# A helical minibinder against archaeal ZapA

An isoleucine on a helix of the archaeal cell division protein ZapA lay at the heart of this binding site, flanked by a leucine and a phenylalanine, with charged residues farther out. All structures were modeled, and the changes in binding are computed estimates that no experiment has tested.

Target sequence: MEIQIKMVSAASEVFNYKKKNPIAIHEEIFQHVSDHIKEQRIRDGHIKLAMIAAAGKAFEIANKNPDLSEKEQLKQFVDHIPEILASIEED

Starting binder sequence: MSELERLYDRLFRPIVREARRRIRESGDGSDEVLQDLMRRLGQLNVAFLALVRREEREERRRRRRQ

Modelled complex:
Amino acid sequence: MEIQIKMVSAASEVFNYKKKNPIAIHEEIFQHVSDHIKEQRIRDGHIKLAMIAAAGKAFEIANKNPDLSEKEQLKQFVDHIPEILASIEED
Amino acid sequence: MSELERLYDRLFRPIVREARRRIRESGDGSDEVLQDLMRRLGQLNVAFLALVRREEREERRRRRRQ
Repeated sequence: MEIQIKMVSAASEVFNYKKKNPIAIHEEIFQHVSDHIKEQRIRDGHIKLAMIAAAGKAFEIANKNPDLSEKEQLKQFVDHIPEILASIEED
Repeated sequence: MSELERLYDRLFRPIVREARRRIRESGDGSDEVLQDLMRRLGQLNVAFLALVRREEREERRRRRRQ
């Protein structure tokens, strides 16, 4: 399963987009994520859910830590992957 | 700041779980469910950013008094 890889790619797109567009609002962030999902040809609804949840968490990290580099933001995001997956897979 | 992160997570998880439930019932990630998820997470992030900015203003006021 490549779900974690897709989650990281979505988070990376958020961090990169926000660095290039520091005043981006959440609608623009999620539109970019939606475009990314279509470009990756993701058809599985659970993978789409995971990518959107990852993007939401990445946006929270970026808002909290705007001065961190994209690499540092991504490092913090990776620490949260188990918790995000638990939220998606828990009953 | 960890208190704000805990509050965010407490709101984030139910939003994601509800979207999961809807996707499971539809058998496919319908555009309506995913659009609703994006809207709810967006609203949460707007509220969270406002709290972060308020906390930063309070920290600056405390530094001026020191």

The 66-residue binder presented two helices. From the second, Leu34, Leu37, Met38 and Leu41 gathered around that isoleucine, target Ile52. The first ran past target Lys57, Ala53 and Leu49 and reached the acidic C-terminal tail. Each design was made from the best one so far, called the template, and every replacement refers to the binder.

## The hydrophobic face

The design with F12R and L49M underperformed the template in silico. Binder Phe12 had rested on target Ala53, and binder Leu49 on target Asn63. The variant could not be placed reliably. A charge may have suited the surface at Ala53 poorly, but the two replacements were not separated.

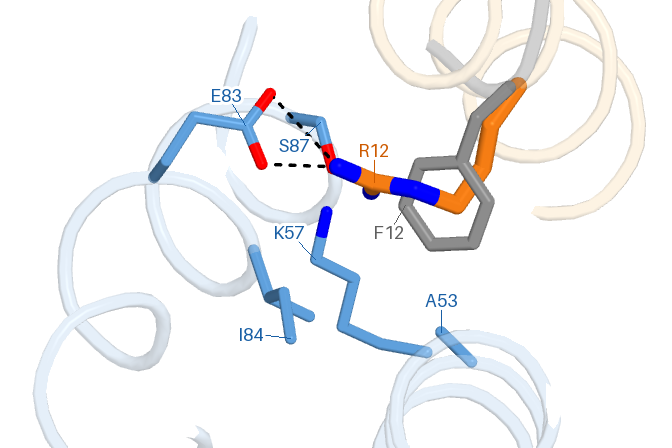
F12R near target Ala53, Lys57 and Ile84, with the old side chain gray, the new one orange and target residues blue. Here and below, any dashes link polar atoms that lie close in one sampled model; some don't hold up in repeat predictions, and the text doesn't count them.

With I23R alone, predicted affinity fell. Binder Ile23 had lain against target Leu49, and no dependable binding geometry emerged with arginine. A long, charged side chain was probably a poorer partner for that leucine than a compact hydrocarbon.

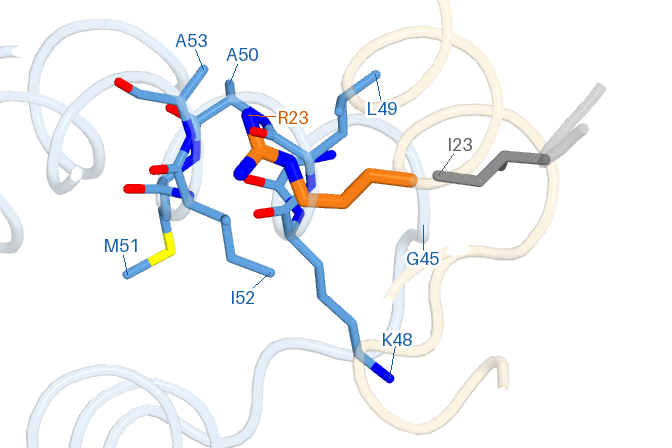
I23R overlaid on the template's pose, near target Gly45, Lys48 and Leu49.

Pairing I23Q with F48R was disfavored by the calculation. Polar groups replaced both the isoleucine on target Leu49 and the ring against target Glu60. Arginine can pair with glutamate, but the model was too uncertain to show whether it did.

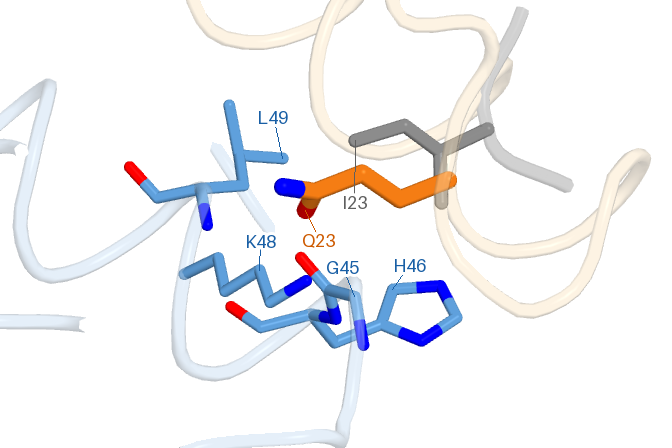
I23Q superimposed on the template's pose, beside target Gly45, His46 and Leu49.

## Around target Phe59, Glu60 and Lys64

E5Q with F48H left predicted affinity about level, and the template was retained. Binder Glu5 had only grazed target Glu60 and Lys64, whereas Gln5 hydrogen-bonded to both. His48 merely brushed that pair, giving up the phenylalanine's packing on Glu60. Elsewhere, binder Arg20 gained a salt bridge to target Asp91, while binder Tyr8 lost its hydrogen bond to the backbone of target Gly56. Gains and losses may have canceled.

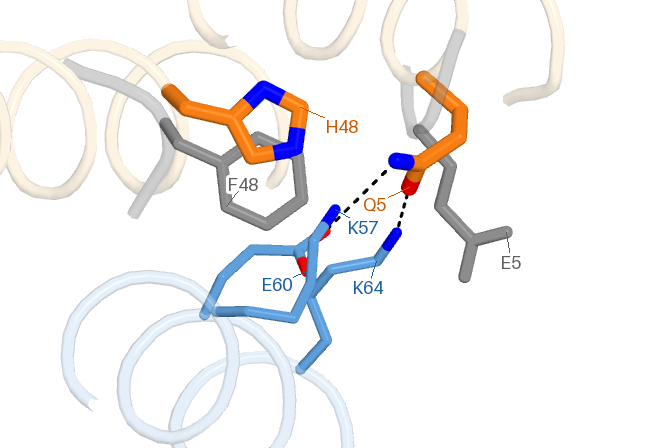
E5Q and F48H with target Lys57, Glu60 and Lys64.

The charge reversal E5K came out behind in the prediction. The glutamate's light contact with target Glu60 and Lys64 offered little explanation, and the lysine variant had no trustworthy placement. Repulsion from Lys64 was one possibility.

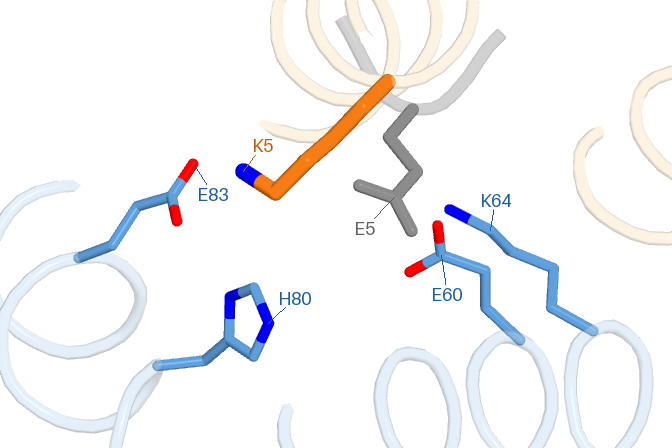
E5K with target Glu60, Lys64, His80 and Glu83.

Predicted affinity was lower with N45Y. Binder Asn45 had sat against target Phe59. The tyrosine design gave no well-defined complex, perhaps because the larger ring lacked room there.

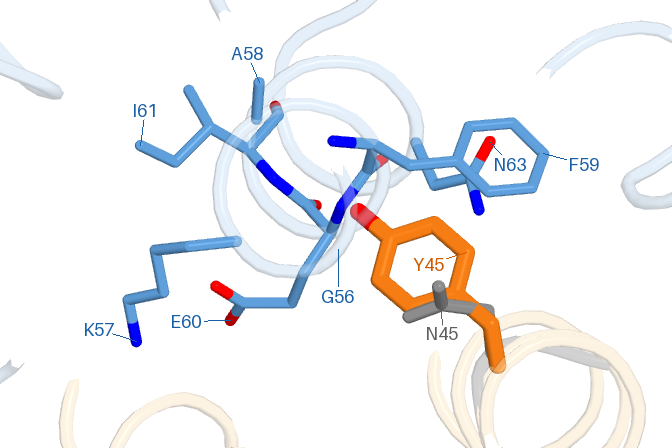
N45Y laid onto the template's pose, near target Gly56, Phe59 and Glu60.

## From target Ile52 to the acidic tail

L34N and L41I together underperformed in silico. Both binder leucines had covered target Ile52, with Leu34 also meeting target Lys48 and Leu41 meeting target Phe30. The new contacts were unresolved. Asparagine adds polarity and isoleucine branches closer to the backbone, so either could have disturbed this packing.

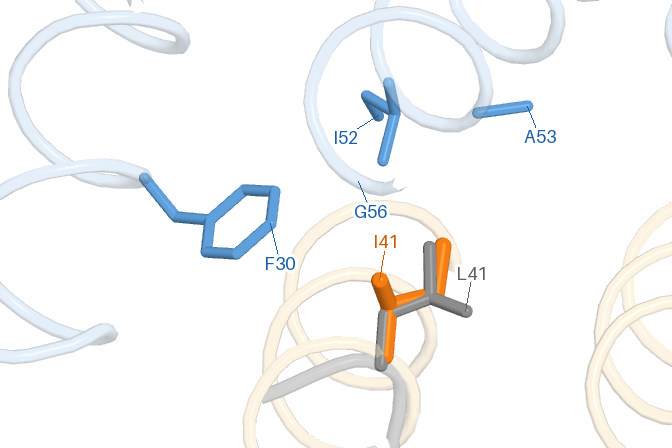
L41I among target Phe30, Ile52, Ala53 and Gly56.

R20K made little difference to predicted affinity and was not carried forward. Binder Arg20 had lain along target Leu49, Ile88 and Glu90, hydrogen-bonding to the backbone of Ile88, Glu89 and Glu90. Lysine kept much of this but let go of Glu90. Binder Phe12 also reached target Ile84, and binder Leu34 reached target Leu49. Arginine itself therefore seemed dispensable here.

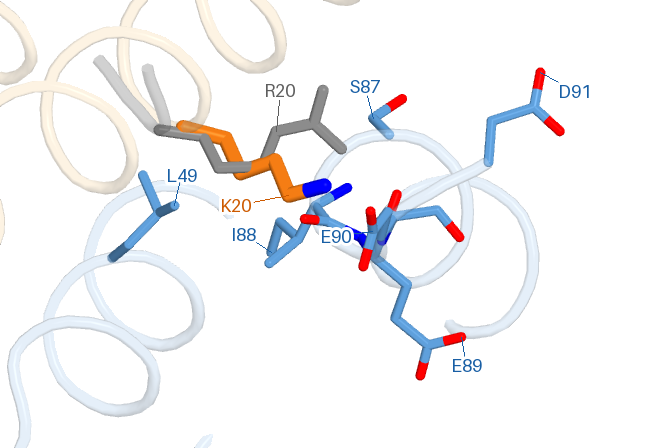
R20K beside target Leu49, Ile88, Glu89 and Glu90.

The calculation disfavored R20H combined with N45L. Histidine shortened the side chain that had reached the target's tail, and leucine removed the amide next to target Phe59. Without a credible model of the complex, neither could be singled out.

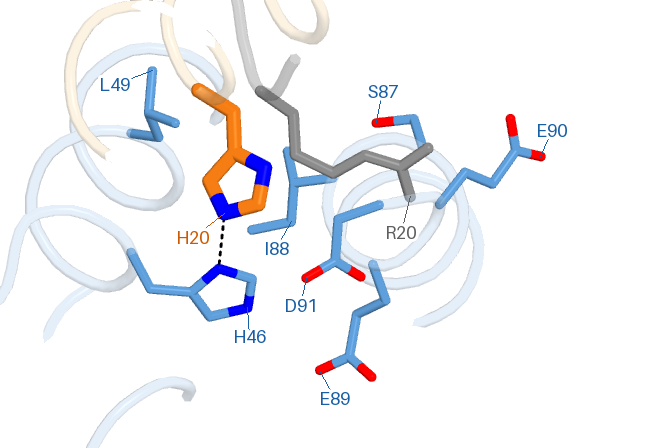
R20H near target Leu49, Ile88, Glu89 and Glu90.

## Along the first binder helix and the turn

Predicted affinity fell when Y8W accompanied I23V. Binder Tyr8 had leaned on target Glu60 and hydrogen-bonded to the backbone of target Gly56, while binder Ile23 met target Leu49. The variant's position was uncertain, and either the bulkier ring or the smaller valine might have fitted less well.

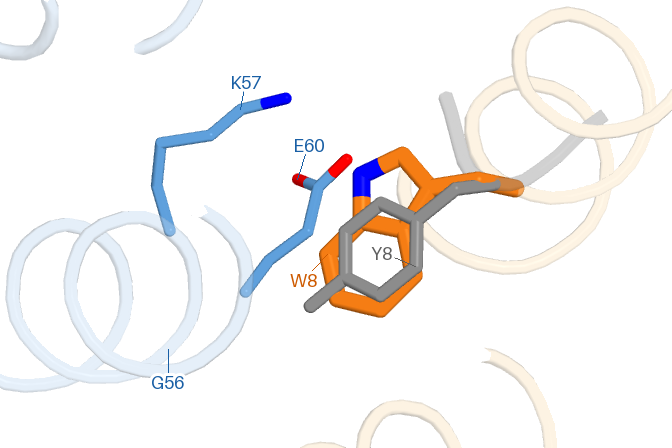
Y8W with target Gly56, Lys57 and Glu60.

A design carrying R20I and I23K came out behind in the prediction. Both original side chains had touched target Leu49, and no reliable arrangement was found for their replacements. Every design that altered binder Ile23 had lost ground, suggesting a preference for isoleucine, although only I23R tested the position alone.

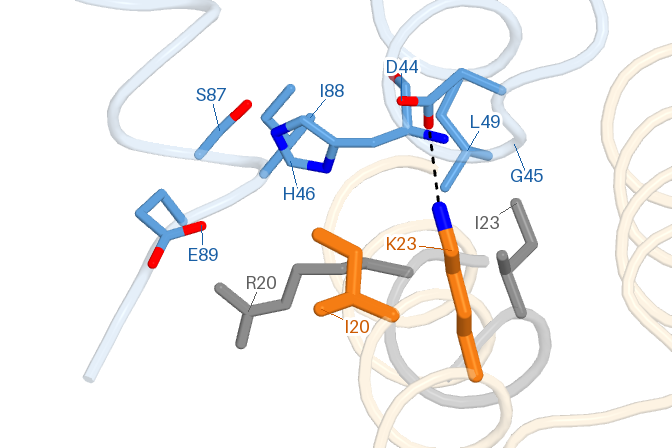
R20I and I23K near target Gly45, Leu49 and Ile88.

With R20G and S30E, predicted affinity rose sharply, and this design became the template. Binder Ser30 had made no lasting contact, but Glu30 formed a salt bridge with target Lys48, rested on target Gly45 and hydrogen-bonded to its backbone. Gly20 gave up the arginine's hydrogen bonds to the tail and only skimmed target Leu49 and Ile88. Meanwhile, binder Phe12 gained packing on target Lys57 and Ile84, and binder Val16 on target Ile88. The glutamate may have anchored the second helix while glycine let the first settle closer, but their contributions were not isolated.

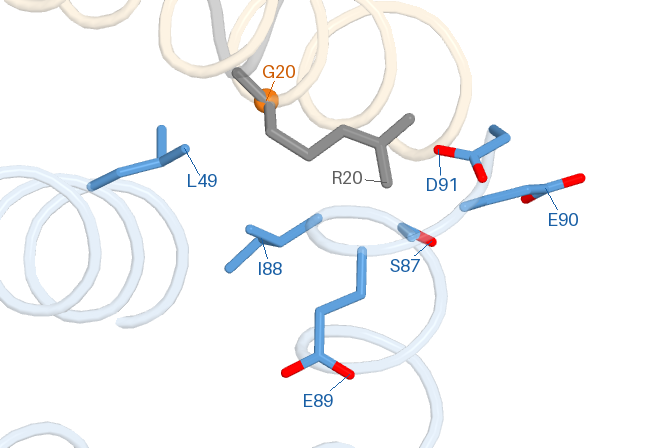
R20G beside target Leu49, Ile88, Glu89 and Glu90.

## The center of the interface

F12N with L37F underperformed the new template by a wide margin in silico. Binder Phe12 had spanned target Ala53, Lys57 and Ile84, and binder Leu37 had fitted against target Leu49 and Ile52. No convincing complex resulted. Lost aromatic surface at one position and crowding at the other were both plausible causes.

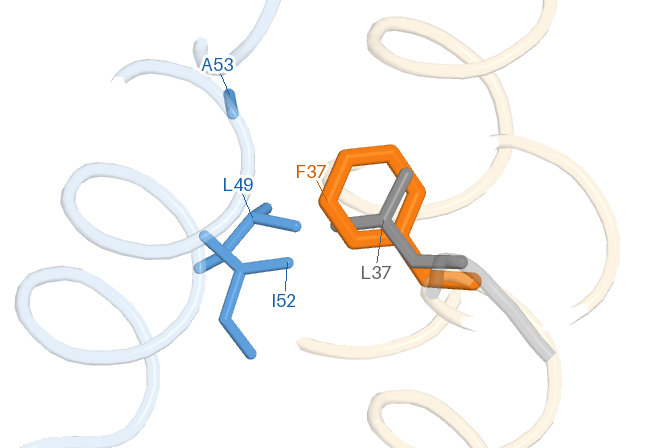
L37F with target Leu49, Ile52 and Ala53.

F12D plus L34W was strongly disfavored by the calculation. Aspartate put a charge where the ring had packed, and tryptophan enlarged a side chain that had nestled among target Lys48, Leu49 and Ile52. Their contacts could not be established. All three designs lacking binder Phe12 had fallen behind, though each carried a second replacement.

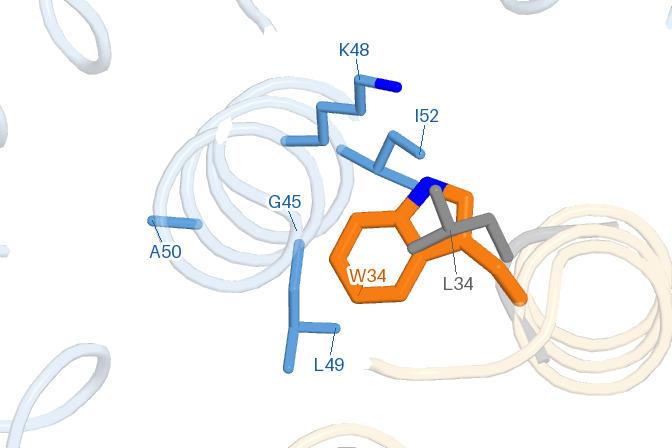
L34W overlaid on the template's pose, near target Lys48, Leu49 and Ile52.

## The charged rim

The design with A19G and V52R outperformed the template in silico and took its place. Binder Val52 had scarcely reached target Asn63 and Lys64, whereas Arg52 lay along Lys64 and formed a salt bridge with target Glu60. Gly19 kept little of the alanine's contact with target Leu49. Binder Glu5 gained a salt bridge to Lys64, binder Asp9 no longer sat close to the like-charged Glu60, and binder Phe48 lost its packing on both target residues. Improved charge pairing was a likely reason, though neither replacement was tested alone.

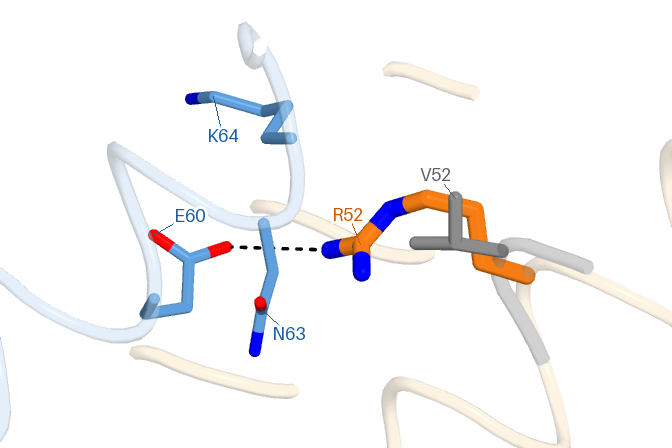
V52R with target Glu60, Asn63 and Lys64.

Predicted affinity was far lower with D9E and G19L. Binder Asp9 had paired with target Lys57 while lying near the negative charge of target Glu83, and binder Gly19 had hardly met target Leu49. The variant's binding mode was unclear. Glutamate might have carried the charge closer to Glu83, or leucine might have needed too much space.

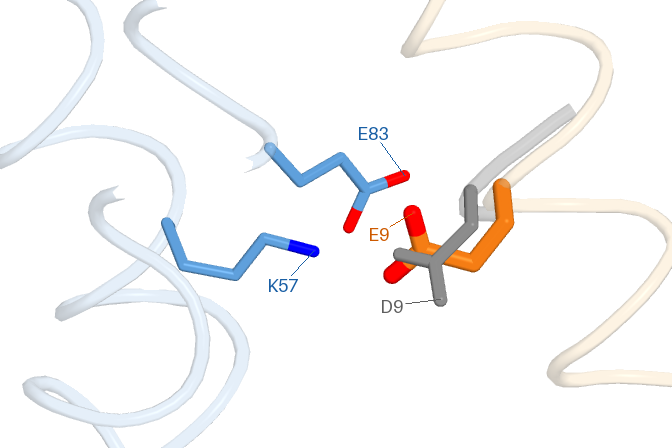
D9E superimposed on the template's pose, with target Lys57 and Glu83.

D9Q alone came out ahead in the prediction and was carried forward. Where aspartate had been attracted to target Lys57 but exposed to repulsion from target Glu83, glutamine hydrogen-bonded to both. A neutral amide can both accept and donate hydrogen bonds, which probably suited these oppositely charged neighbors. The gain came despite the loss of the salt bridge and of binder Phe12's contact with target Ala53.

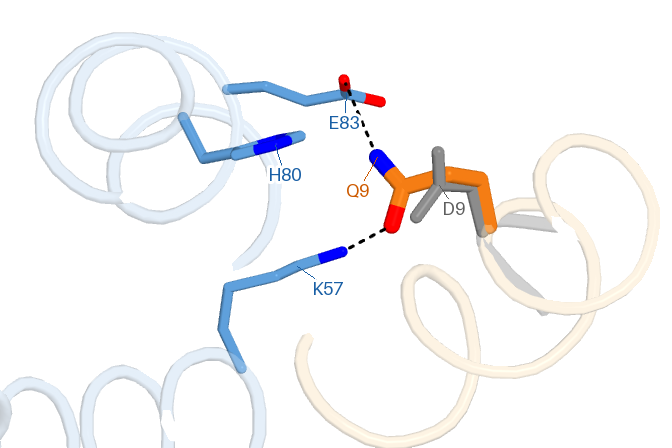
D9Q with target Lys57, His80 and Glu83.

## Target Phe30, Ile52 and Glu83

M38K lowered predicted affinity. Like the methionine, the lysine lay across target Phe30 and Ile52, and it added a hydrogen bond to target Ser34. The contacts alone did not explain the decline. Drawing a charged group partly out of water beside a hydrophobic patch may have cost more than the new bond returned.

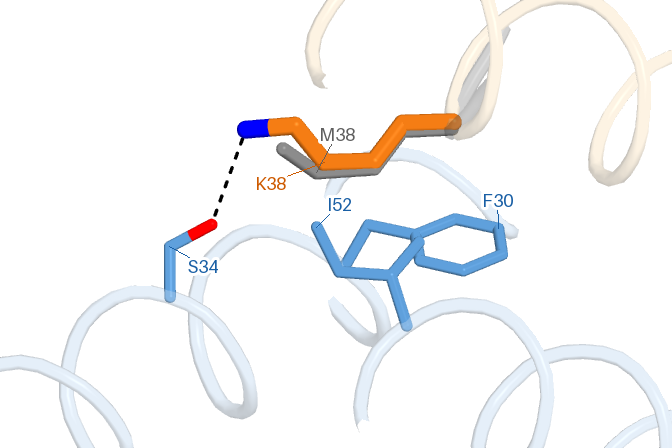
M38K with target Phe30, Ser34 and Ile52.

R13D with L37F came out far behind in the prediction. Binder Arg13 had packed against target Glu83 in a salt bridge, whereas Asp13 faced it with a like charge. Phe37 kept the leucine's contacts with target Leu49 and Ile52 and added Ala53. Binder Val16 lost its contact with that alanine, and binder Ile23 gained one with target Gly45. Charge reversal was the clearest suspect, but L37F had appeared in two steep declines and could have contributed.

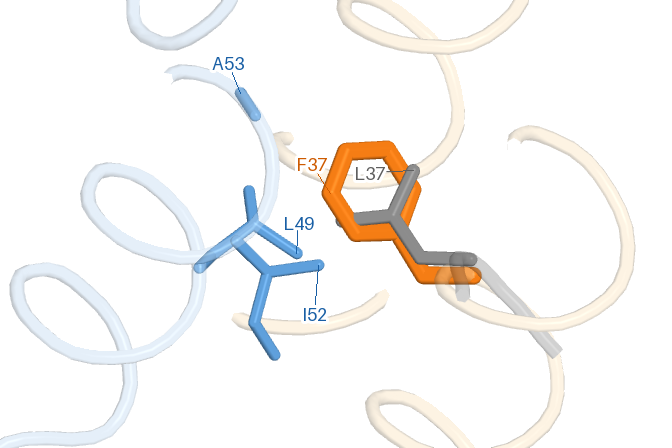
L37F, made together with R13D, beside target Leu49, Ile52 and Ala53.

## The interface as a whole

The best design carried D9Q, A19G, R20G, S30E and V52R, and its predicted affinity was far higher than that of the starting binder. Its interface was modeled with confidence. Binder Arg24 held the target's tail, hydrogen-bonding to the backbone of Ile88 and Glu90 and forming a salt bridge with Asp91.

Final binder sequence: MSELERLYQRLFRPIVREGGRRIRESGDGEDEVLQDLMRRLGQLNVAFLALRRREEREERRRRRRQ

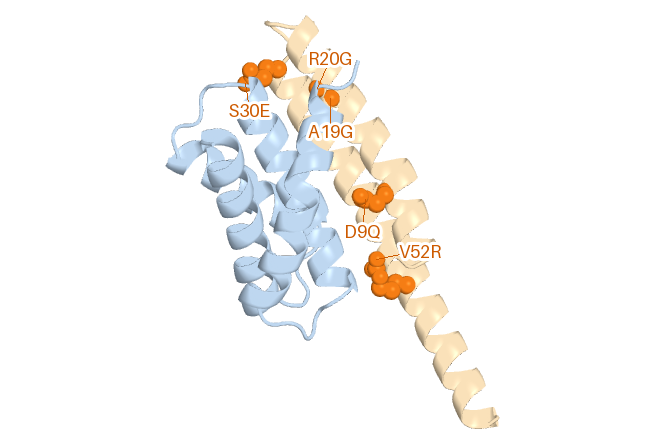
The final complex, with the target pale blue, the binder pale orange and side chains that differ from the start as orange spheres.

The predictions favored a hydrophobic center, with binder Ile23, Leu34, Leu37, Met38 and Leu41 covering target Phe30, Leu49 and Ile52, and binder Phe12 and Val16 meeting target Ile84 and Ile88. Glycine was accommodated at binder positions 19 and 20, although each arrived with another replacement.

Around that center, they favored matched polar partners: glutamate at binder position 30 for target Lys48, arginines at 13 and 52 for target Glu83 and Glu60, and a neutral amide at 9 between target Lys57 and Glu83. Single replacements argued against positive charge at binder positions 5, 23 and 38, and against a large ring at 45. Less directly, paired replacements argued against making position 12 polar, placing aromatic side chains at 34 or 37, or setting an acid opposite target Glu83.